The target is a bacterial DinB-like domain-containing protein: MPDTPAFLAQRLMTEGEKALAFFSNLKPEHWHIPIYSEGEIWTVRSVLAHFVTAERGFLELFADIRSGGMGASEDFDIDHYNAHQQQKTSTLSPADLLAQFRAVRAEMTALVASFTEDDLAKQGRHPFLGLTTLAEMVKMVYRHNQIHLRDLRQLLVEP

The starting design is a minibinder of 91 residues: SMLKRLLAGVEGDSFDEFMAQIAERVARLSREEIKEILREIMEIFGEDDTEVLDRMTDDELADELIALVRVSYAMGFADFLLSGKPSREER

This is the structural model for those sequences.
Amino acid sequence: MPDTPAFLAQRLMTEGEKALAFFSNLKPEHWHIPIYSEGEIWTVRSVLAHFVTAERGFLELFADIRSGGMGASEDFDIDHYNAHQQQKTSTLSPADLLAQFRAVRAEMTALVASFTEDDLAKQGRHPFLGLTTLAEMVKMVYRHNQIHLRDLRQLLVEP
Amino acid sequence: SMLKRLLAGVEGDSFDEFMAQIAERVARLSREEIKEILREIMEIFGEDDTEVLDRMTDDELADELIALVRVSYAMGFADFLLSGKPSREER
């Protein structure tokens, strides 16, 4: 199946609903459980905050590349960016984060649905993937959700 | 597993060197071997629609496998792909 704008937008919507369902069904005590500790300690809440802030950054990145920009700089510091965003979002409630994730995913889905196939073939620099196409960057959005959600499901099934 | 063999013994620390070795290994795999590895990865990602693999060309299958390994390596999740096995050897 070719990677059309409609196909990718549908994948974004479907995978976004899975993420929303997972987080919406959490008990209050789940949100504070630590999951990653190799730097700043991340909790379950931190992962949802990360989805929100990463996807806001990707909205800007995708718009830039669609317009003919080069994407992220070669010296972009992902870890510094993530730590800074975790600090800025540290007081947001789970309800605030759920609402913000729903909103940013809706914006992402609408943006991708507006792409042409020529847009999807445009190349730029992704902070994780390096030089690649917009199509591959869009797929990374929901693959990123899937990888973290698998870690979260494993964490919460095996106390 | 076929996924473990694909990833085993890859040398070098650079992203480009790692991906070049993976691409070379994938080029030697049969269509059915690539589909089996993709099924393992799809299970790890929580995807059940394996029928799509039967509709893909050999080139599309190889490109998809390389792309999924690339995503996983770029995110530092090589262990994620390997830990998808049922074994609980690590704590």

The site combines nonpolar and charged surfaces. A target helix presents M140 and I147 among R143, H144, Q146 and R150, and a nearby loop adds F128 and L129. The binder meets them with its helices 3, 5 and 6, and with E47 from a loop. All structures and outcomes here are computed, and none has been confirmed by experiment. Each variant is compared with the baseline, the best design up to that point.

The first variant changes R to V at binder position 70 and R to K at position 88, and the calculation strongly disfavors it. In the baseline, R70 of helix 5 hydrogen-bonds to the backbone of target L129, while R88, in the C-terminal tail, has no stable partner. The variant cannot be placed reliably on the target. Loss of the R70 bond is a plausible cause, although the two mutations are not separated.

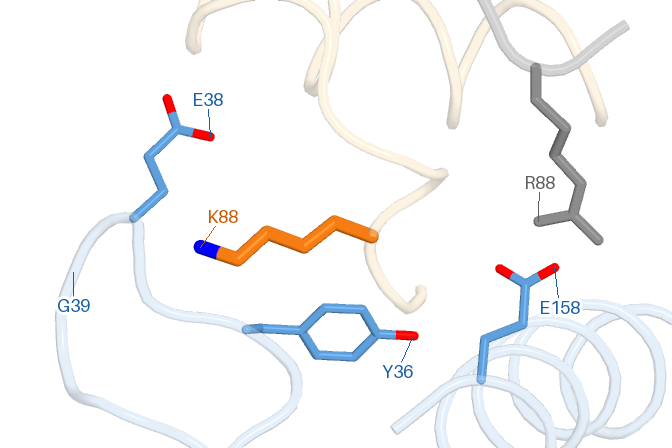
R to K at position 88, overlaid on the baseline pose near target Y36, E38 and G39, with the old side chain gray, the new one orange and the target blue. These views use one predicted model apiece and draw its polar contacts as dashes; the discussion ignores those that don't recur across predictions.

E to R at position 90 is favored and becomes the baseline. The glutamate has no lasting contact, whereas the arginine lies against target Y36. Its long chain and flat guanidinium group suit an aromatic neighbor, and probably give the tail a foothold.

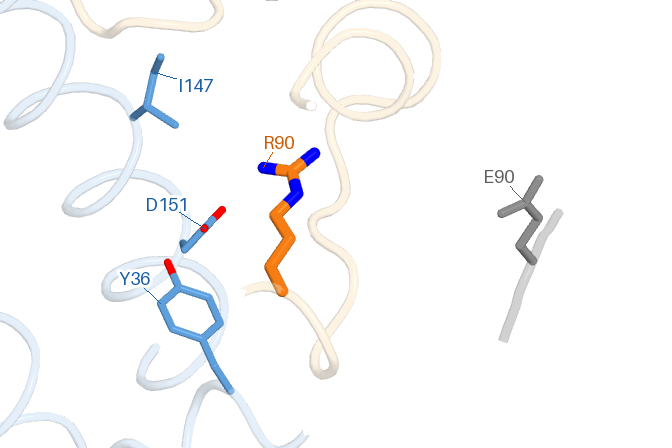
E to R at position 90, with the old binder overlaid on the new pose near target Y36, I147 and D151.

R to Q at position 70 is heavily disfavored. In this baseline the arginine hydrogen-bonds to target T132 and to the backbone of L129 and L131, but glutamine only grazes L129. Though also a hydrogen-bond donor, it is shorter and uncharged, and apparently cannot hold this loop. New tail contacts with target G39 and I78 do not compensate.

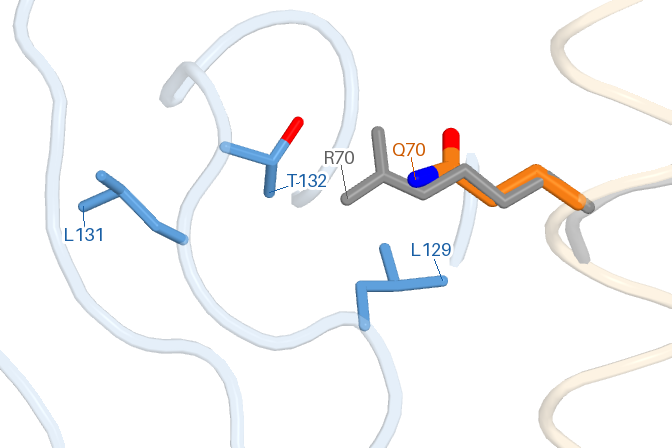
R to Q at position 70, beside target L129, L131 and T132.

Pairing E to M at position 60 with R to Y at position 70 is disfavored by a wide margin, and no dependable binding geometry emerges. Binder E60 merely brushes target M1, so suspicion falls on position 70, where a tyrosine ring is unlikely to reproduce the arginine's hydrogen bonds.

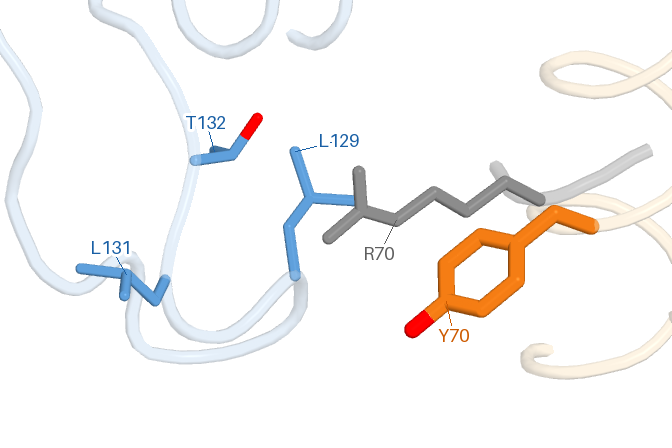
R to Y at position 70, with target L129, L131 and T132.

The calculation also strongly disfavors F to S at position 45 combined with R to Y at position 70. Binder F45, in helix 3, normally covers target R143, Q146 and I147, a surface too broad for serine. The variant's placement is uncertain, and since both variants with Y70 behave this way, the serine's own cost cannot be judged.

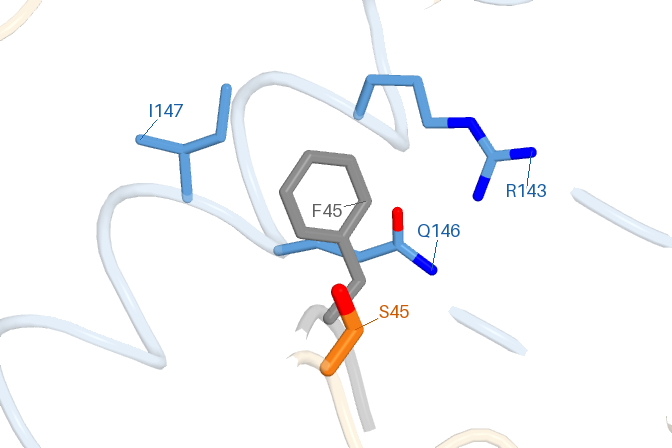
F to S at position 45, overlaid on the baseline pose near target R143, Q146 and I147.

F to E at position 80 is strongly favored and is carried forward. The phenylalanine in helix 6 rests against target R150, and glutamate turns that contact into a salt bridge, which seems to outweigh the nearby negative charge of target D151. Other adjustments may contribute: binder F77 shifts from target I147 to R150, binder F15 meets target L129, and the backbone of binder R88 bonds to that of target E38.

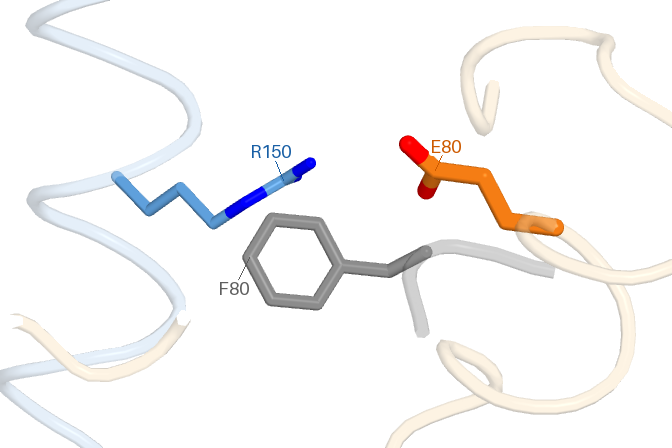
F to E at position 80, with the old binder overlaid on the new pose beside target R150.

I to D at position 44 is sharply disfavored. The isoleucine, in helix 3, leans on target R150, and aspartate keeps that contact while adding a salt bridge. However, the tail loses its backbone bonds to target S37 and E38 and its contact with I147. With binder E80 already serving R150, a second acid may add too little to justify replacing a nonpolar side chain.

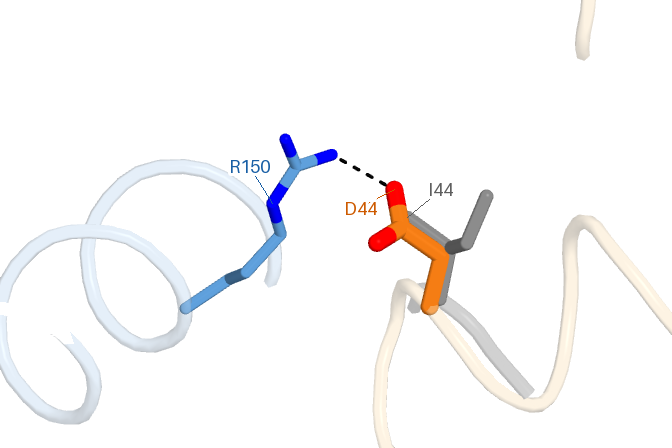
I to D at position 44, beside target R150.

A variant with D to P at position 79 and R to L at position 88 is heavily disfavored. Neither residue at binder position 79 engages the target, but proline could distort helix 6. Binder R88 pairs with the backbone of target S37 and E38, whereas leucine settles against target H144, I147 and H148, and binder M75 loses its contact with H144. Either a strained helix or a displaced tail could be responsible.

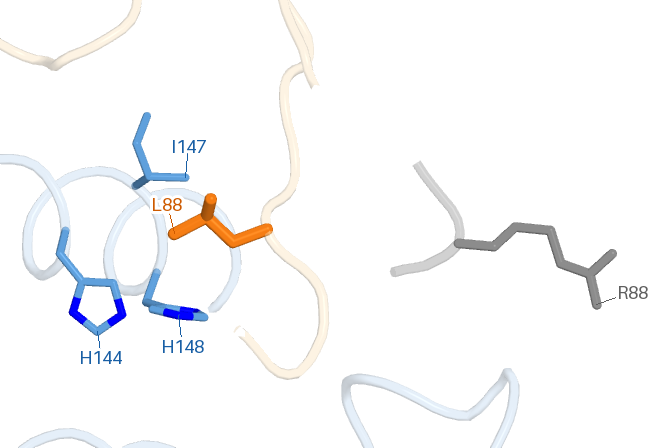
R to L at position 88, with the old binder overlaid on the new pose near target H144, I147 and H148.

The calculation favors F to L at position 15 together with A to S at position 67, and both enter the baseline. Leucine preserves the contact of helix 2 with target L129. In helix 5, serine hydrogen-bonds to target E136, which alanine scarcely reaches. Binder E60 also engages target M1, and binder E64 forms a salt bridge with target K139. The added hydroxyl is an appealing explanation, but neither mutation is tested alone.

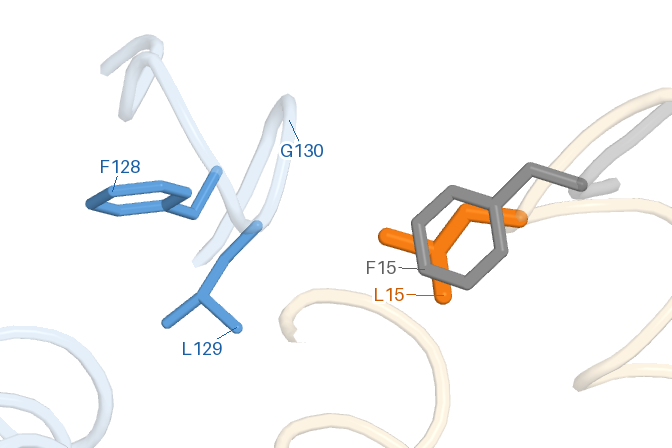
F to L at position 15, near target F128, L129 and G130.

L to K at position 68 is neither favored nor disfavored, so the baseline stands. Leucine in helix 5 lies against target R143, and lysine puts a like charge there instead. That arginine loses its salt bridge to binder E47 but gains a hydrogen bond from binder S67, while the binder backbone at G46 bonds to target K18. Gains and losses may roughly cancel.

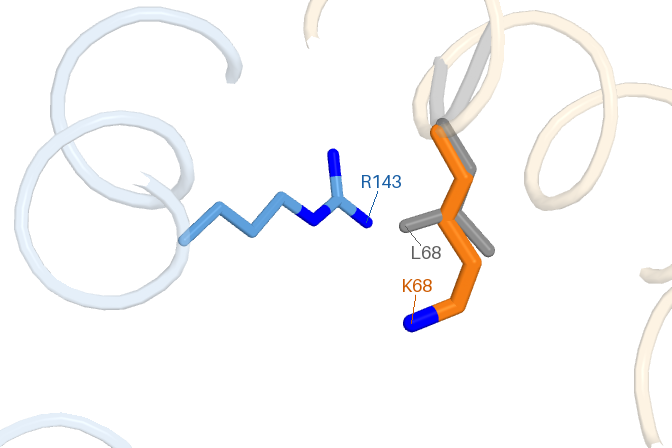
L to K at position 68, beside target R143.

F to S at position 45 with R to Y at position 88 is strongly disfavored. Position 45 gives up its packing against target R143, Q146 and I147, making only a backbone hydrogen bond to target R153. The tyrosine skims target Y36 and E38 without the former backbone pairing. Separate parts of the interface loosen together, and both may matter.

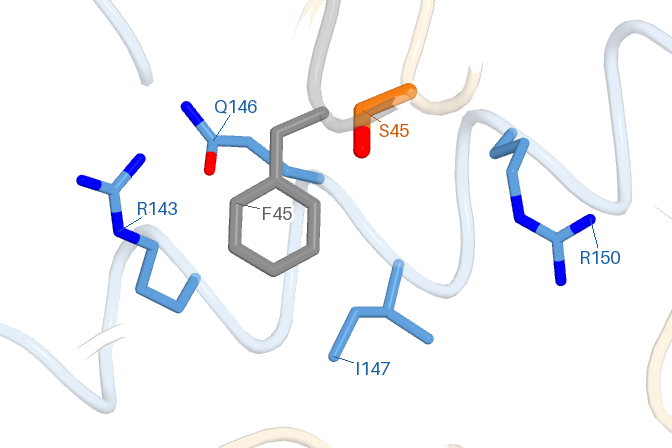
F to S at position 45, among target R143, Q146, I147 and R150.

R to P at position 70 is disfavored by a large margin, and the binder finds no convincing placement. Proline removes the long side chain that lies along target L129 and may also disrupt helix 5. Since every replacement tried here fares badly, the missing arginine is the simplest common explanation.

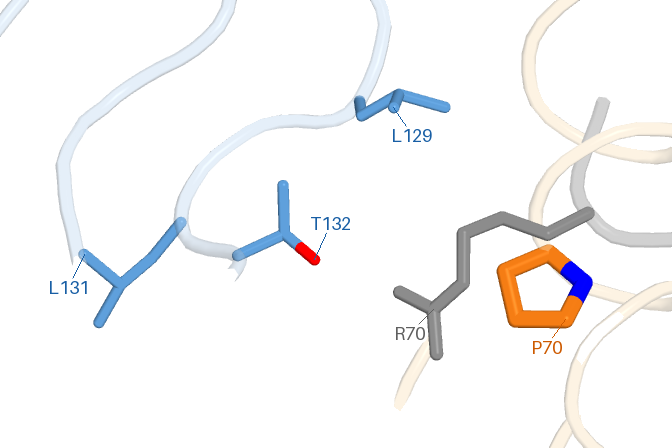
R to P at position 70, near target L129, L131 and T132.

The calculation heavily disfavors A to E at position 74. Alanine in helix 5 fits against target F128, and with glutamate the complex is no longer predicted with confidence. A larger, charged group probably finds neither room nor a polar partner beside that ring.

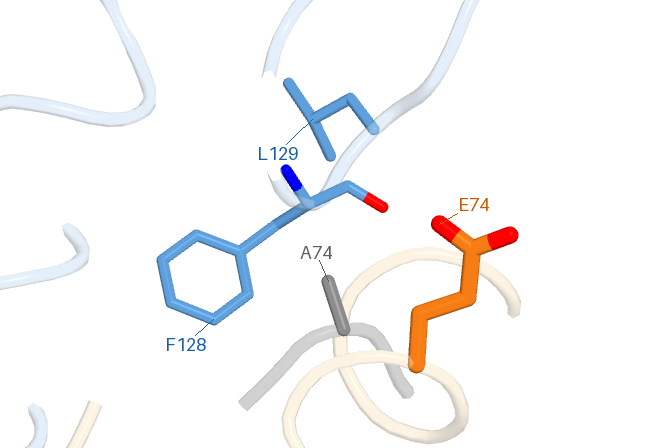
A to E at position 74, beside target F128 and L129.

Changing V to W at position 71 and M to H at position 75 is also strongly disfavored. Both original residues contact target M140, and the methionine extends to H144 and I147. No reliable structure results. Tryptophan may crowd this central patch, and histidine may be too polar and rigid for it, but their effects cannot be told apart.

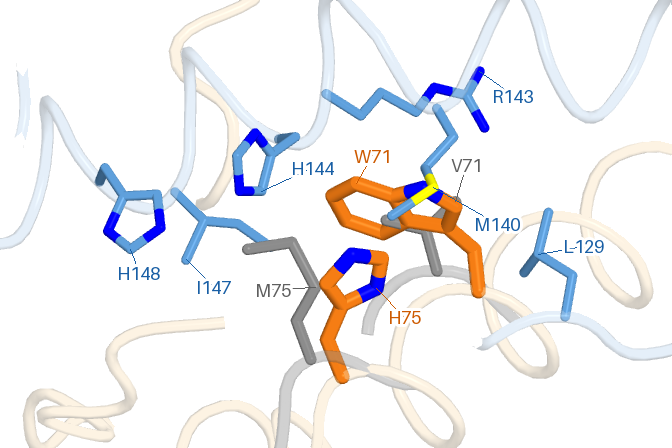
V to W at position 71 and M to H at position 75, near target M140, R143, H144 and I147.

R to Q at position 88 with R to F at position 90 is disfavored. Glutamine touches target E38 but lacks the backbone pairing. In this baseline, binder R90 lies among target Y36, I147 and H148 and forms a salt bridge with D151. Phenylalanine finds aromatic company in target Y36, W42, H50 and H148, yet this packing apparently does not repay the lost polar interactions.

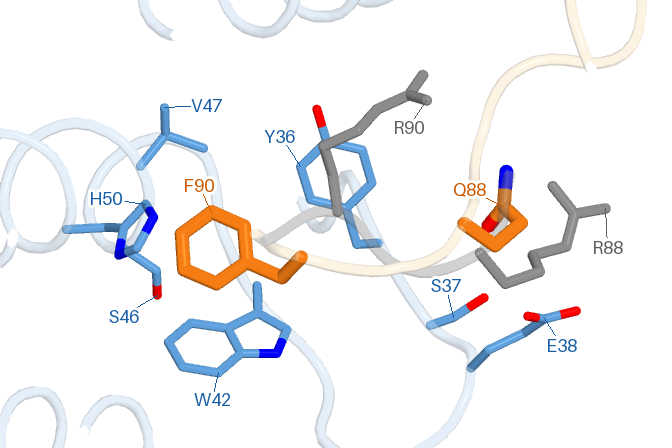
R to Q at position 88 and R to F at position 90, near target Y36, S37, E38, W42 and H50.

L to K at position 68, now joined by S to L at position 72, is favored, and both mutations are kept. The lysine lies against target R143 despite their like charges, and R143 again trades its bridge to binder E47 for a bond to binder S67. Leucine lightly touches target I147, where serine had no stable contact. Because lysine alone is neutral, the gain seems to need the leucine, by itself or in combination, though so faint a contact hardly explains it.

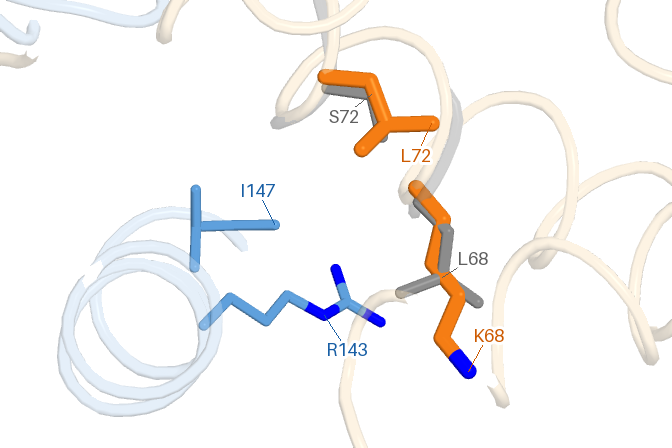
L to K at position 68 and S to L at position 72, with target R143 and I147.

The calculation strongly disfavors E to W at position 47 combined with R to V at position 88. Tryptophan retains a hydrogen bond to target Q146 but forfeits the salt bridge to target R11. It also lies on target R143 and Q146, which binder F45 vacates. Valine preserves the backbone pairing with target S37 and E38, although another bond to S37 disappears. The contacts point more toward position 47, without proving it responsible.

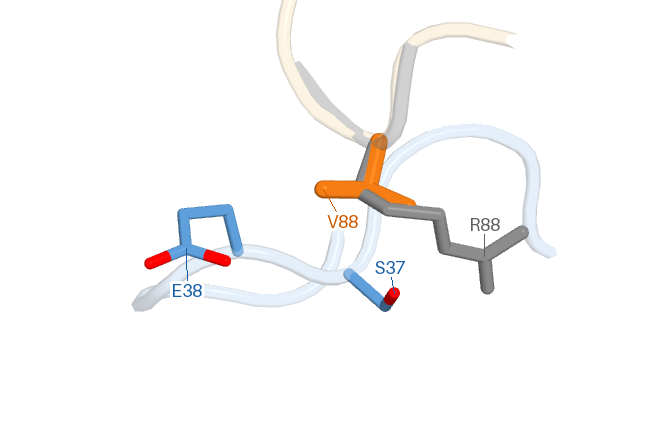
R to V at position 88, beside target S37 and E38.

E to W at position 80 is disfavored. In this baseline the glutamate sits near target D151 and no longer shows its bridge to R150, so a broken ion pair is not an evident cause. Tryptophan makes only glancing contact with R150, and the tail lets go of the target's S37 and E38 backbone and of I147. Since the tail also lacks its E38 bond with phenylalanine here, a bulky ring may interfere with its seating.

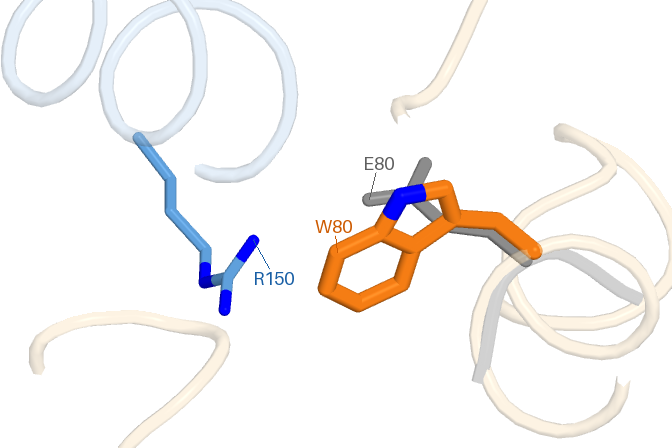
E to W at position 80, beside target R150.

The best design overall carries L15, S67, K68, L72, E80 and R90, and is strongly favored over the start, with a confidently predicted interface: SMLKRLLAGVEGDSLDEFMAQIAERVARLSREEIKEILREIMEIFGEDDTEVLDRMTDDELADELISKVRVLYAMGFADELLSGKPSRERR

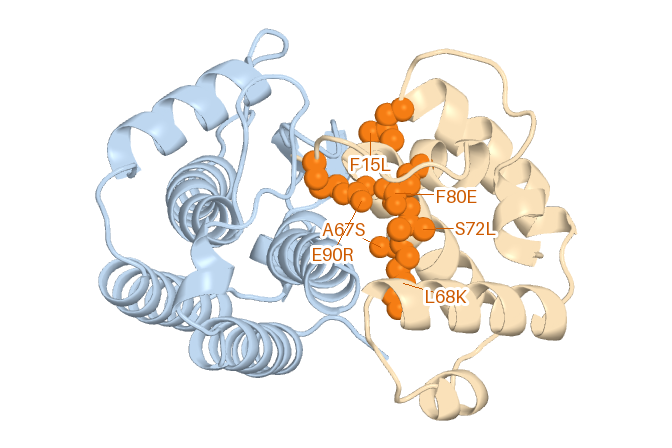
The final complex, with the target pale blue, the binder pale orange and the side chains that differ from the start as orange spheres.

Against this target, the predictions favor a closely fitted nonpolar center: a small A74 against target F128, V71 and M75 over target M140, and a broad F45 across target R143, Q146 and I147. The support for positions 45, 71 and 75 comes from paired mutations. Around that center they favor arginine at position 70 for the target's L129 loop, glutamate over an aromatic ring at position 80, and arginine at position 90 between target Y36 and D151. Favored designs also offer an acid at position 47 to target R11 and a hydroxyl at position 67 to target E136, and pair the tail backbone at position 88 with target S37 and E38. The calculation argues against replacing R70, placing an acid at position 44 or 74, and trading the tail's polar interactions for hydrophobic contact.